User: A strand tyrosine lies amid the hydrophobic residues of this site on the DUF4292 domain-containing protein from Hymenobacter.

The target is: MRSLLWVAVVALTSACDQQPGGGSSVQQPARKPLYFDVKGFLDTQTALLTKRQAAVEKQVTMRDGQVETTRVVQVDWSKELQIFYQADINKPALRGTYEAQAGLTDASGAPLQVYRRRAGVDNIVDRLQATGGSAPNGIIEAVLTQDNPLFFSRKTLLLNYRNGLLTTYQVRGVQKLVLFDTIRYSATVRVL

The starting minibinder is: NSEKDLEEAFEMLRKIFKILKKNLEEEHNFLPEDIKEIIKAYIDLFEIVEKIKDDPELLKKYKEENPEDVKALEELIKFLKNFMKKEKKQ

The predicted pose of the binder on its target:
């Protein structure tokens, strides 16, 4: 004969504090970013520039060194700024993986926030640098590297803002696939 | 062995072309047209290589229709075999 034994759970009730649940149904605040909030900045700029229907002037350097200038009147800002979201290091898996460098200031004396990837961390952002404080004018710069035995890519992403609004942004890149020529490119965009 | 080394090289290439496709999609507005064409050509070449590497009949047909591409493909495969051999000795 096979019999199943049921385990009864004994509830202990005599030691409970009758503390009222003084808990309001408080929405916990969003977790504070550990590093500069690139995503929050870009979300704000996308909204502002979309509402303004801002146009741009793009300057790209051709392979022969000549600069091609193009005006774009209708910009999809979420698509336009998509590459800059790669600079966001505030992902949960990346907490504590970047080291802050202290004591840096920009030319106006405002603090620069500089974060460098710690050794052994597998993420493409080598360095993130941003103007600190609530300064109305500043920069955001990121260096991204993708590297394996057959391929190398490095990008420098730069954003300039004035009075809280993006004024210029830049992408500079180099990539090398084995057996193929090194590709170098630079694009600078001015918000009109 | 040399077949296993080649398969490892193709795994590396597969990761690279996934990166190139993503980068092309996200940054094409910042690339000159001639650079976009080069990157697209890399992606197209890899996609052809992926189709034919495990299909001898398709490879034979491709060689007959595209003789100039065959030489470049054979040079790439030879390079990858030698590259993987050298990397493993280090």
């Amino acid at each position: 004969m096979r019999s199943l034994l049921w385990v009864a759970v004994v509830a202990l009730t005599s030691a409970c504090d009758q503390q009222p649940g003084g808990g309001s149904s408080v929405q916990q605040p969003a977790r504070k970013p550990l590093y500069f909030d690139v995503k929050g900045f870009l979300d704000t700029q996308t909204a502002l520039l979309t509402k303004r229907q801002a146009a741009v002037e793009k300057q790209v350097t051709m392979r022969d060194g000549q600069v091609e200038t193009t005006r774009v009147v209708q910009v999809d800002w979420s698509k336009e700024l998509q590459i800059f979201y790669q600079a966001d290091i505030n992902k949960p898996a990346l907490r504590g993986t970047y080291e802050a460098q202290a004591g840096l200031t920009d030319a106006s004396g405002a603090p620069l926030q500089v974060y460098r990837r710690r050794a052994g961390v597998d993420n493409i952002v080598d360095r993130l640098q941003a103007t600190g404080g609530s300064a109305p004018n500043g920069i955001i710069e990121a260096v991204l590297t993708q590297d394996n035995p057959l391929f190398f890519s490095r990008k420098t992403l730069l954003l300039n803002y004035r009075n809280g609004l993006l004024t210029t942004y830049q992408v500079r890149g180099v990539q090398k696939l084995v057996l193929f020529d090194t590709i170098r490119y630079s694009a600078t965009v001015r918000v009109l | 062995n040399s077949e296993k080394d080649l398969e490892e090289a193709f795994e590396m290439l597969r990761k690279i072309f996934k990166i190139l496709k993503k980068n092309l999609e996200e940054e094409h507005n910042f690339l000159p047209e001639d650079i976009k064409e080069i990157i697209k050509a890399y992606i197209d070449l890899f996609e052809i290589v992926e189709k034919i590497k495990d299909d001898p009949e398709l490879l034979k047909k491709y060689k007959e229709e595209n003789p100039e591409d065959v030489k470049a493909l054979e040079e790439l495969i030879k390079f990858l075999k030698n590259f993987m051999k050298k990397e493993k000795k280090q």

How do they meet?

Expert: That tyrosine, target Tyr185, meets the end of the binder's first helix and the following loop, while the second and fourth helices cover nearby hydrophobic residues. Every structure and outcome here is computed, with no experimental check. Each variant makes swaps in the reference, the best binder so far.

User: Binder Ile19 grazes target Gln146 and Phe151, Lys22 grazes target Gln86, and Phe79 rests on target Val178 and Leu179. True or false: Ile19→Leu, Lys22→Phe and Phe79→Glu would favor binding.

Expert: False; they are predicted to disfavor it. Leu19 packs more closely, but Glu79 loses target Val178. A charge probably suits that greasy loop poorly.

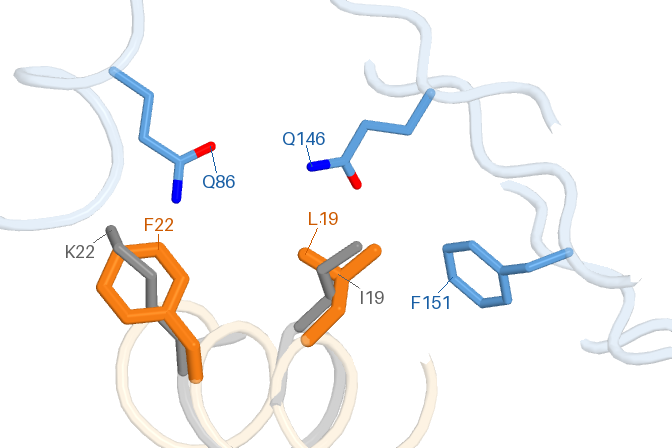
Ile19→Leu and Lys22→Phe, with old side chains gray and new ones orange, beside target Gln86, Gln146 and Phe151 in blue. These views use one predicted model apiece and draw its polar contacts as dashes; the text follows the consensus of the predictions, so the two can differ.

User: Binder Glu25 skims target Lys79, and Leu31 lies against target Tyr185. Would you keep or drop Glu25→Tyr with Leu31→Ile?

Expert: Either way; predicted binding hardly shifts, so the reference stays. Tyr25 only brushes target Gln82, and Ile31 still meets the tyrosine, suggesting that a similar hydrophobe serves there.

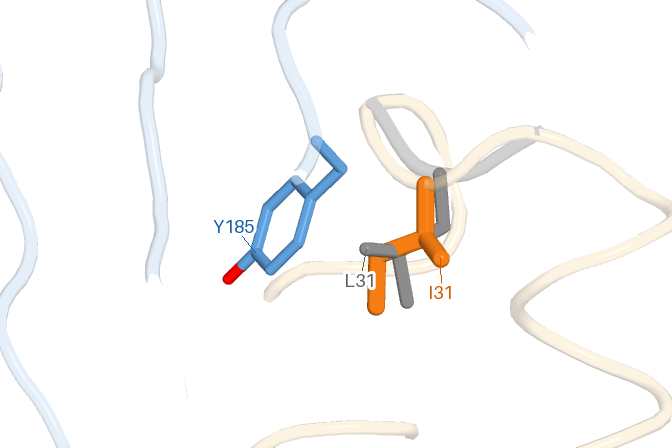
Leu31→Ile beside target Tyr185.

User: Binder Glu27 touches target Ile83, salt-bridges Lys155 and hydrogen-bonds Tyr185. Binder Phe30 occupies a pocket of target Ile83, Phe84, Tyr169, Val171, Ala187 and Val189, and binder Ile35 meets target Arg63 and Ile183. What's the outcome of Glu27→Leu, Phe30→Leu and Ile35→Leu?

Expert: A large predicted reduction in binding. The binder shifts, Leu30 reaches less of the pocket, and Leu35 loses target Ile183. Leu27 cannot make the glutamate's polar bonds, a plausible cost, though no swap is isolated.

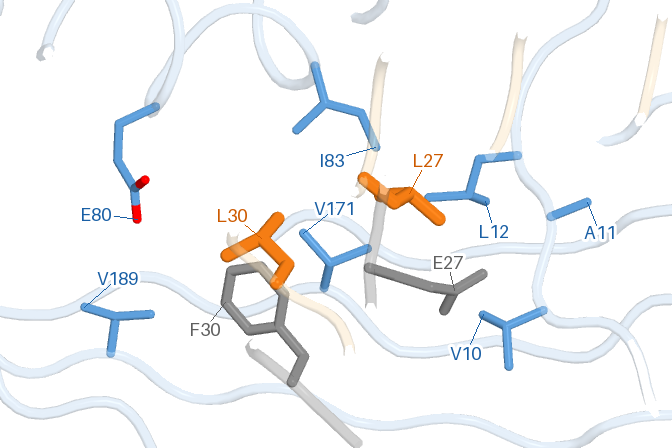
Phe30→Leu and Glu27→Leu near target Glu80, Ile83, Val171 and Val189.

User: Binder Phe17 contacts target Leu177, Phe30 fills the pocket, and Asp34 meets target Arg63. Would Phe17→Tyr, Phe30→Trp and Asp34→Tyr make a stronger or weaker binder?

Expert: Much weaker, as modelled. Trp30 and Tyr34 retain those partners, but Tyr17 loses its contact, and binder Ile16 and Leu20 leave target Phe151. The added bulk may displace the first helix.

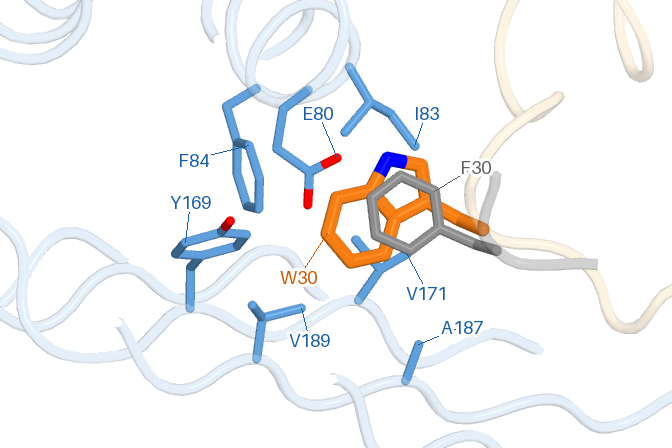
Phe30→Trp, overlaid, among target Ile83, Phe84, Tyr169 and Val171.

User: Binder Tyr42 lies on target Leu177, Phe180 and Ile183. Binder Leu45 skims that phenylalanine, and Glu75 has no lasting contact. True or false: Tyr42→Trp, Leu45→Phe and Glu75→Lys would favor binding.

Expert: True, by prediction, and this becomes the reference. Trp42 covers the same patch, while Phe45 and Lys75 only brush target Phe180 and Leu179, respectively. The broader ring may bury the patch better, but the credit belongs to the set.

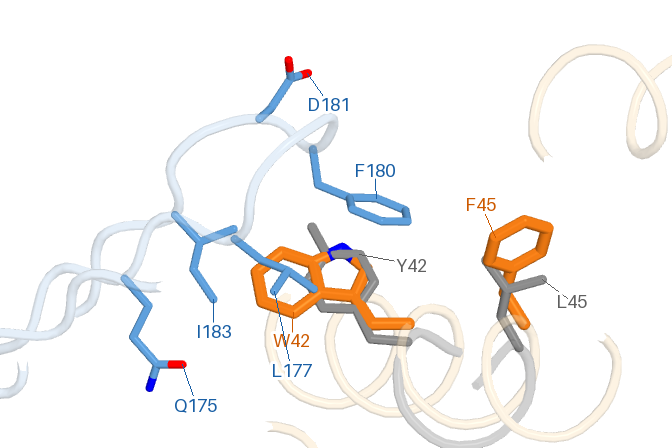
Tyr42→Trp and Leu45→Phe beside target Leu177, Phe180 and Ile183.

User: Binder Phe79 touches target Val178 and Leu179, and Phe83 touches target Pro149 and Leu150. Keep or drop Phe79→Tyr with Phe83→Tyr?

Expert: Drop it; predicted binding suffers. The binder moves, leaving Tyr79 on target Leu150 and Val178, and Tyr83 on target Pro149 alone. Hydroxyls may be awkward against these nonpolar loops.

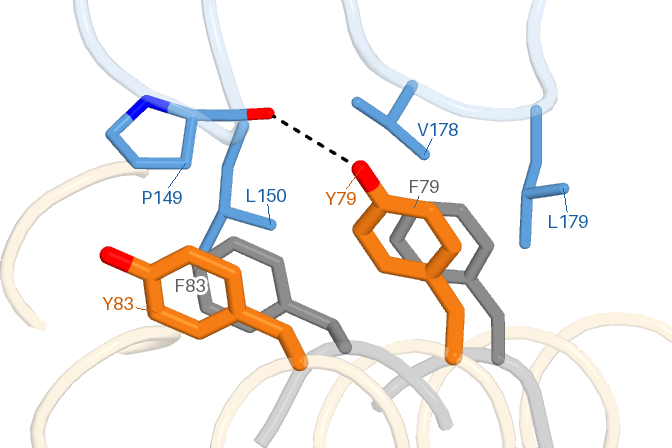
Phe79→Tyr and Phe83→Tyr beside target Pro149, Leu150, Val178 and Leu179.

User: Binder Ile16 sits on target Leu150 and Phe151, Glu27 makes its polar bonds, Phe30 fills the pocket, and Pro32 meets target Val60, Thr61, Met62 and Tyr185. What comes of Ile16→Asp, Glu27→Ile, Phe30→Ala and Pro32→Ile?

Expert: A large reduction in predicted binding. The binder cannot be placed reliably, so its contacts are unknown. Charging a hydrophobic contact, removing a salt bridge and emptying the pocket could all contribute.

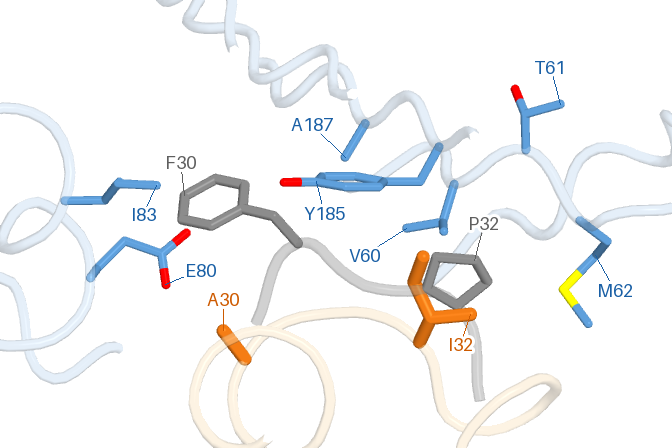
Phe30→Ala and Pro32→Ile, laid onto the earlier pose, near target Val60, Met62, Ile83 and Tyr185.

User: Binder Glu27 pairs with target Lys155, Leu31 meets target Tyr185, Ile35 meets target Arg63 and Ile183, and Lys75 skims target Leu179. Stronger or weaker with Glu27→Tyr, Leu31→Val, Ile35→Leu and Lys75→Glu?

Expert: Far weaker, by prediction. Tyr27 hydrogen-bonds the target lysine, Val31 merely grazes target Val60, and Glu75 has no stable partner. The binder shifts, bringing Leu35 against target Ser14. Losing the salt bridge may help unseat it.

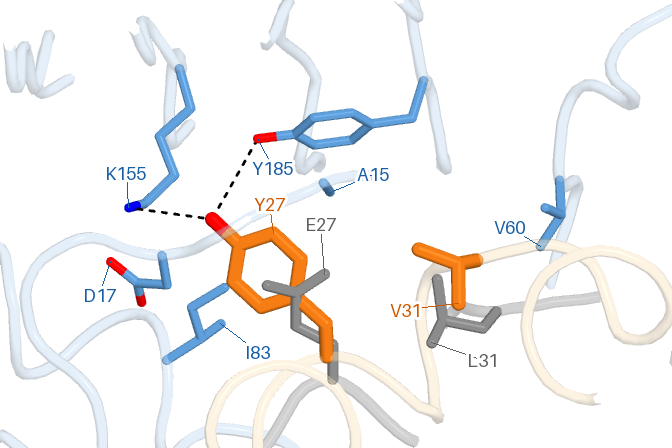
Glu27→Tyr and Leu31→Val, overlaid, near target Val60, Ile83, Lys155 and Tyr185.

User: Binder Ile16 covers target Leu150 and Phe151, and Phe30 holds the pocket. True or false: Ile16→Thr with Phe30→Lys would favor binding.

Expert: False; predicted binding falls sharply. Thr16 hydrogen-bonds target Asn148 and Lys30 salt-bridges target Glu80, but both shed hydrophobic contacts. The polar bonds apparently cannot repay the lost packing.

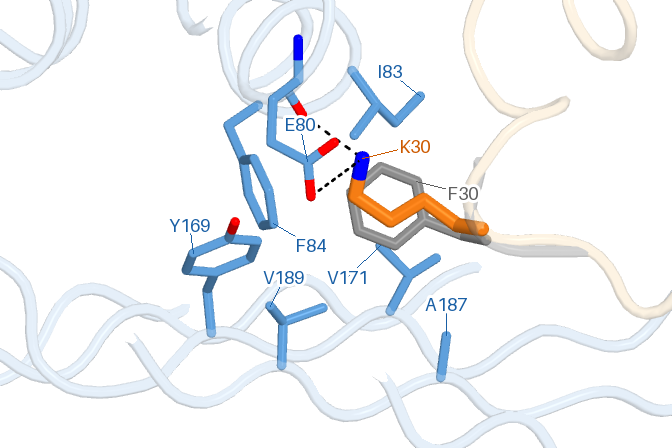
Phe30→Lys among target Glu80, Phe84, Tyr169 and Val171.

User: Binder Met12, Leu31 and Ile39 touch target Leu150, Tyr185 and Ile183, respectively. Binder Glu26 meets target Gln82 and hydrogen-bonds Gln86. Would you keep Met12→Leu, Glu26→Lys, Leu31→Thr and Ile39→Gln?

Expert: Drop them; computed binding suffers badly. No dependable arrangement emerges, so contacts cannot explain it. The charge reversal or the newly polar packing positions might be responsible.

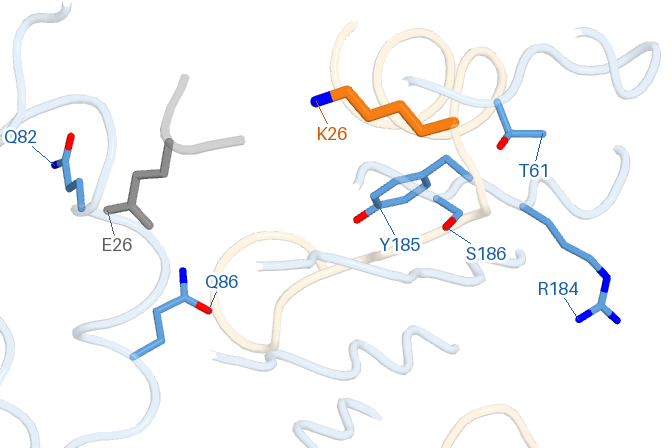
Glu26→Lys, laid onto the earlier pose, with target Gln82, Gln86 and Tyr185.

User: Binder Phe30 sits in the pocket, and Ile35 against target Arg63 and Ile183. What's the outcome of Phe30→Leu with Ile35→Val?

Expert: A predicted improvement, giving a new reference. Leu30 retains target Phe84, Tyr169, Val171 and Ala187, while binder Val35 and Glu27 gain packing against target Tyr185. Smaller hydrophobes may let this region settle closer. The earlier loss with Leu30 therefore probably depends on its accompanying swaps.

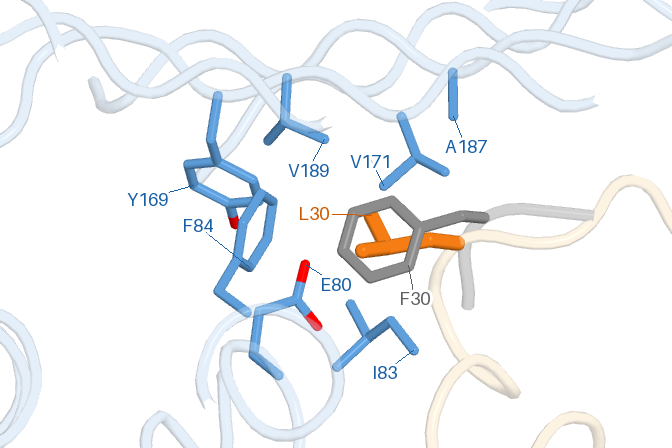
Phe30→Leu among target Phe84, Tyr169, Val171 and Ala187.

User: Binder Met12 and Leu80 touch target Leu150, while binder Asn23 and Glu26 hydrogen-bond target Gln86. Stronger or weaker with Met12→Trp, Asn23→Glu, Glu26→Gln and Leu80→Phe?

Expert: Weaker, as modelled. Trp12 spreads over target Asn148, Pro149 and Leu150, Glu23 salt-bridges target Lys155, and Gln26 and Phe80 keep their partners. The binder shifts and its Phe17 leaves target Leu177, but the contacts offer no clear explanation.

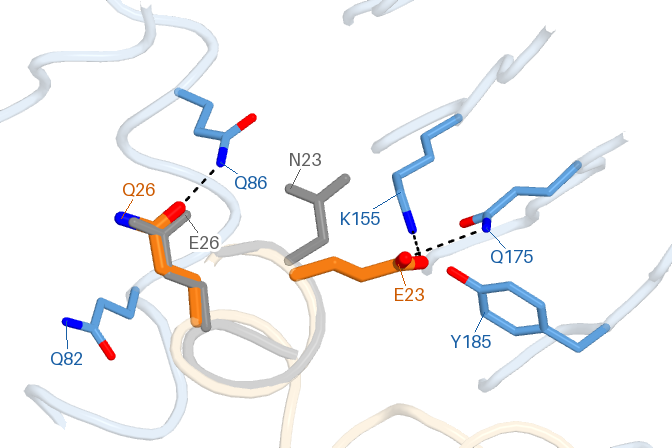
Glu26→Gln and Asn23→Glu, overlaid, near target Gln82, Gln86, Lys155 and Gln175.

User: Binder Leu13 and Ile16 share target Leu150, and Pro32 rests on target Val60, Met62 and Tyr185. True or false: Leu13→Ile, Ile16→Leu and Pro32→Lys would favor binding.

Expert: False; expected binding is far poorer, with no trustworthy placement. A flexible, charged lysine may undo the loop shape and packing that proline provides, though the helix swaps could also matter.

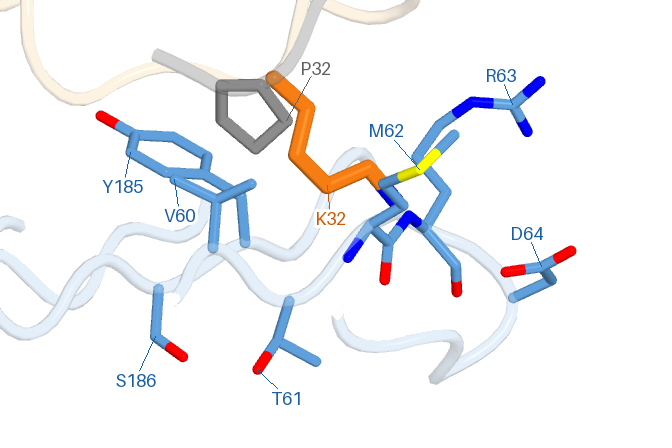
Pro32→Lys, laid onto the earlier pose, near target Val60, Met62 and Tyr185.

User: Binder Ile16 contacts target Leu150 and Phe151, and Leu76 contacts target Leu179. Keep or drop Ile16→Val with Leu76→Met?

Expert: Drop it; modelled binding suffers. Met76 adds target Phe180, but Val16 loses target Leu150. In this setting, the shorter side chain may leave a gap.

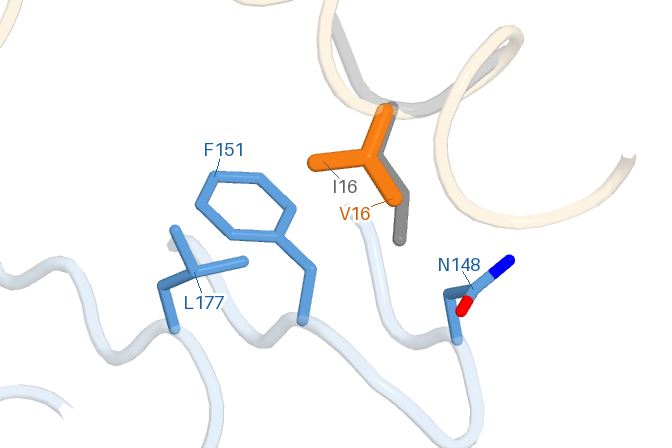
Ile16→Val, overlaid, beside target Asn148, Phe151 and Leu177.

User: Binder Glu25 skims target Lys79 and Gln82, Leu30 occupies the pocket, Val35 reaches target Tyr185, and Trp42 covers target Leu177, Phe180 and Ile183. What follows from Glu25→Lys, Leu30→Phe, Val35→Ile and Trp42→Tyr?

Expert: A predicted reduction in binding. Lys25 has no regular partner, while Phe30 touches more of the pocket and Tyr42 hydrogen-bonds the backbone of target Asp181. However, Ile35 loses target Tyr185 and Tyr42 loses target Leu177, which may outweigh those gains.

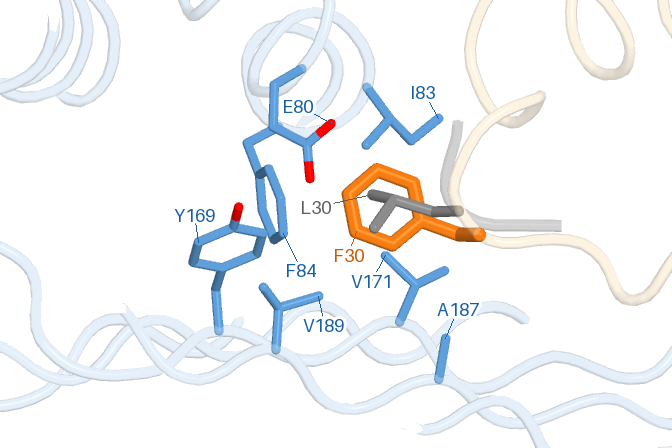
Leu30→Phe among target Ile83, Phe84, Tyr169 and Val189.

User: Binder Phe10 and Ala72 lack lasting contacts, Ile16 touches target Leu150 and Phe151, and Leu76 touches target Leu179. Stronger or weaker with Phe10→Tyr, Ile16→Val, Ala72→Ile and Leu76→Met?

Expert: Stronger, by prediction, so this becomes the reference. Val16 keeps both partners, Ile72 reaches target Phe180, and Met76 spans target Leu150, Leu177 and Phe180. Since Val16 and Met76 fare worse by themselves, the added pair makes the difference, more plausibly through Ile72 because Tyr10 stays off the interface.

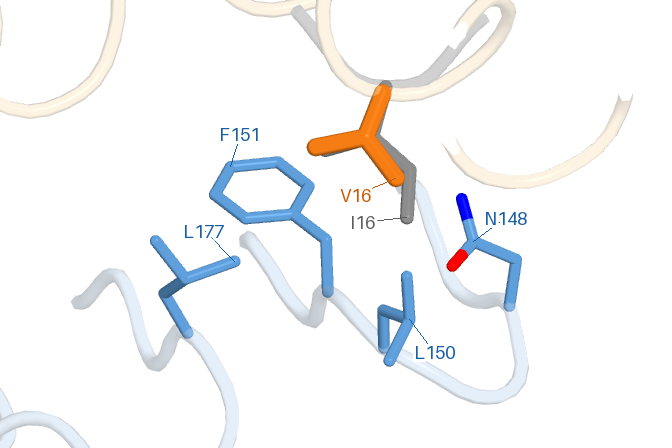
Ile16→Val beside target Asn148, Leu150, Phe151 and Leu177.

User: Which design is best overall, and what does this target want?

Expert: That last variant, predicted to bind far better than the start. It carries Phe10→Tyr, Ile16→Val, Phe30→Leu, Ile35→Val, Tyr42→Trp, Leu45→Phe, Ala72→Ile, Glu75→Lys and Leu76→Met.

Its sequence is: NSEKDLEEAYEMLRKVFKILKKNLEEEHNLLPEDVKEIIKAWIDFFEIVEKIKDDPELLKKYKEENPEDVKILEKMIKFLKNFMKKEKKQ

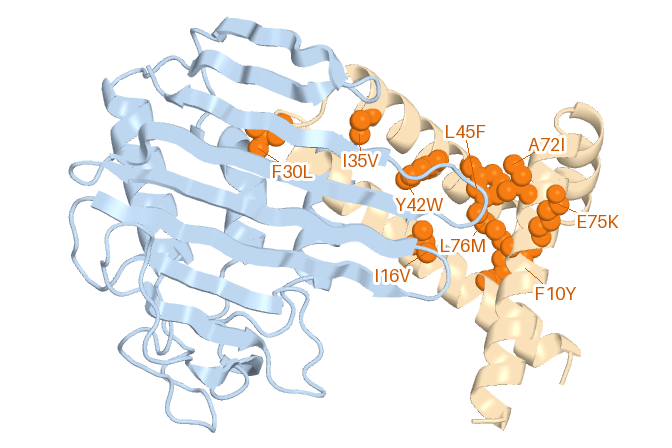
The final complex, with the target pale blue, the binder pale orange and side chains that differ from the start as orange spheres.

The predictions favor close hydrophobic packing around a polar anchor, binder Glu27, which bonds to target Lys155 and Tyr185. Nearby they favor binder Leu30 in the pocket, with an aliphatic residue at 31, Pro32 and a compact Val35 gathered around the target tyrosine.

Further along, they favor aliphatic binder residues at 13, 16 and 20 against target Leu150 and Phe151. The target's stretch from Leu177 to Ile183 suits binder Trp42, Ile72 and Met76, with phenylalanines at binder 79 and 83 beside target Pro149.

They disfavor variants that remove Glu27 or Pro32, put polar residues at 16, 30 or 31, place alanine or tryptophan in the pocket, or make 79 and 83 more polar. Because the swaps come in groups, each preference is an inference, and a side chain's value can change with its neighbors.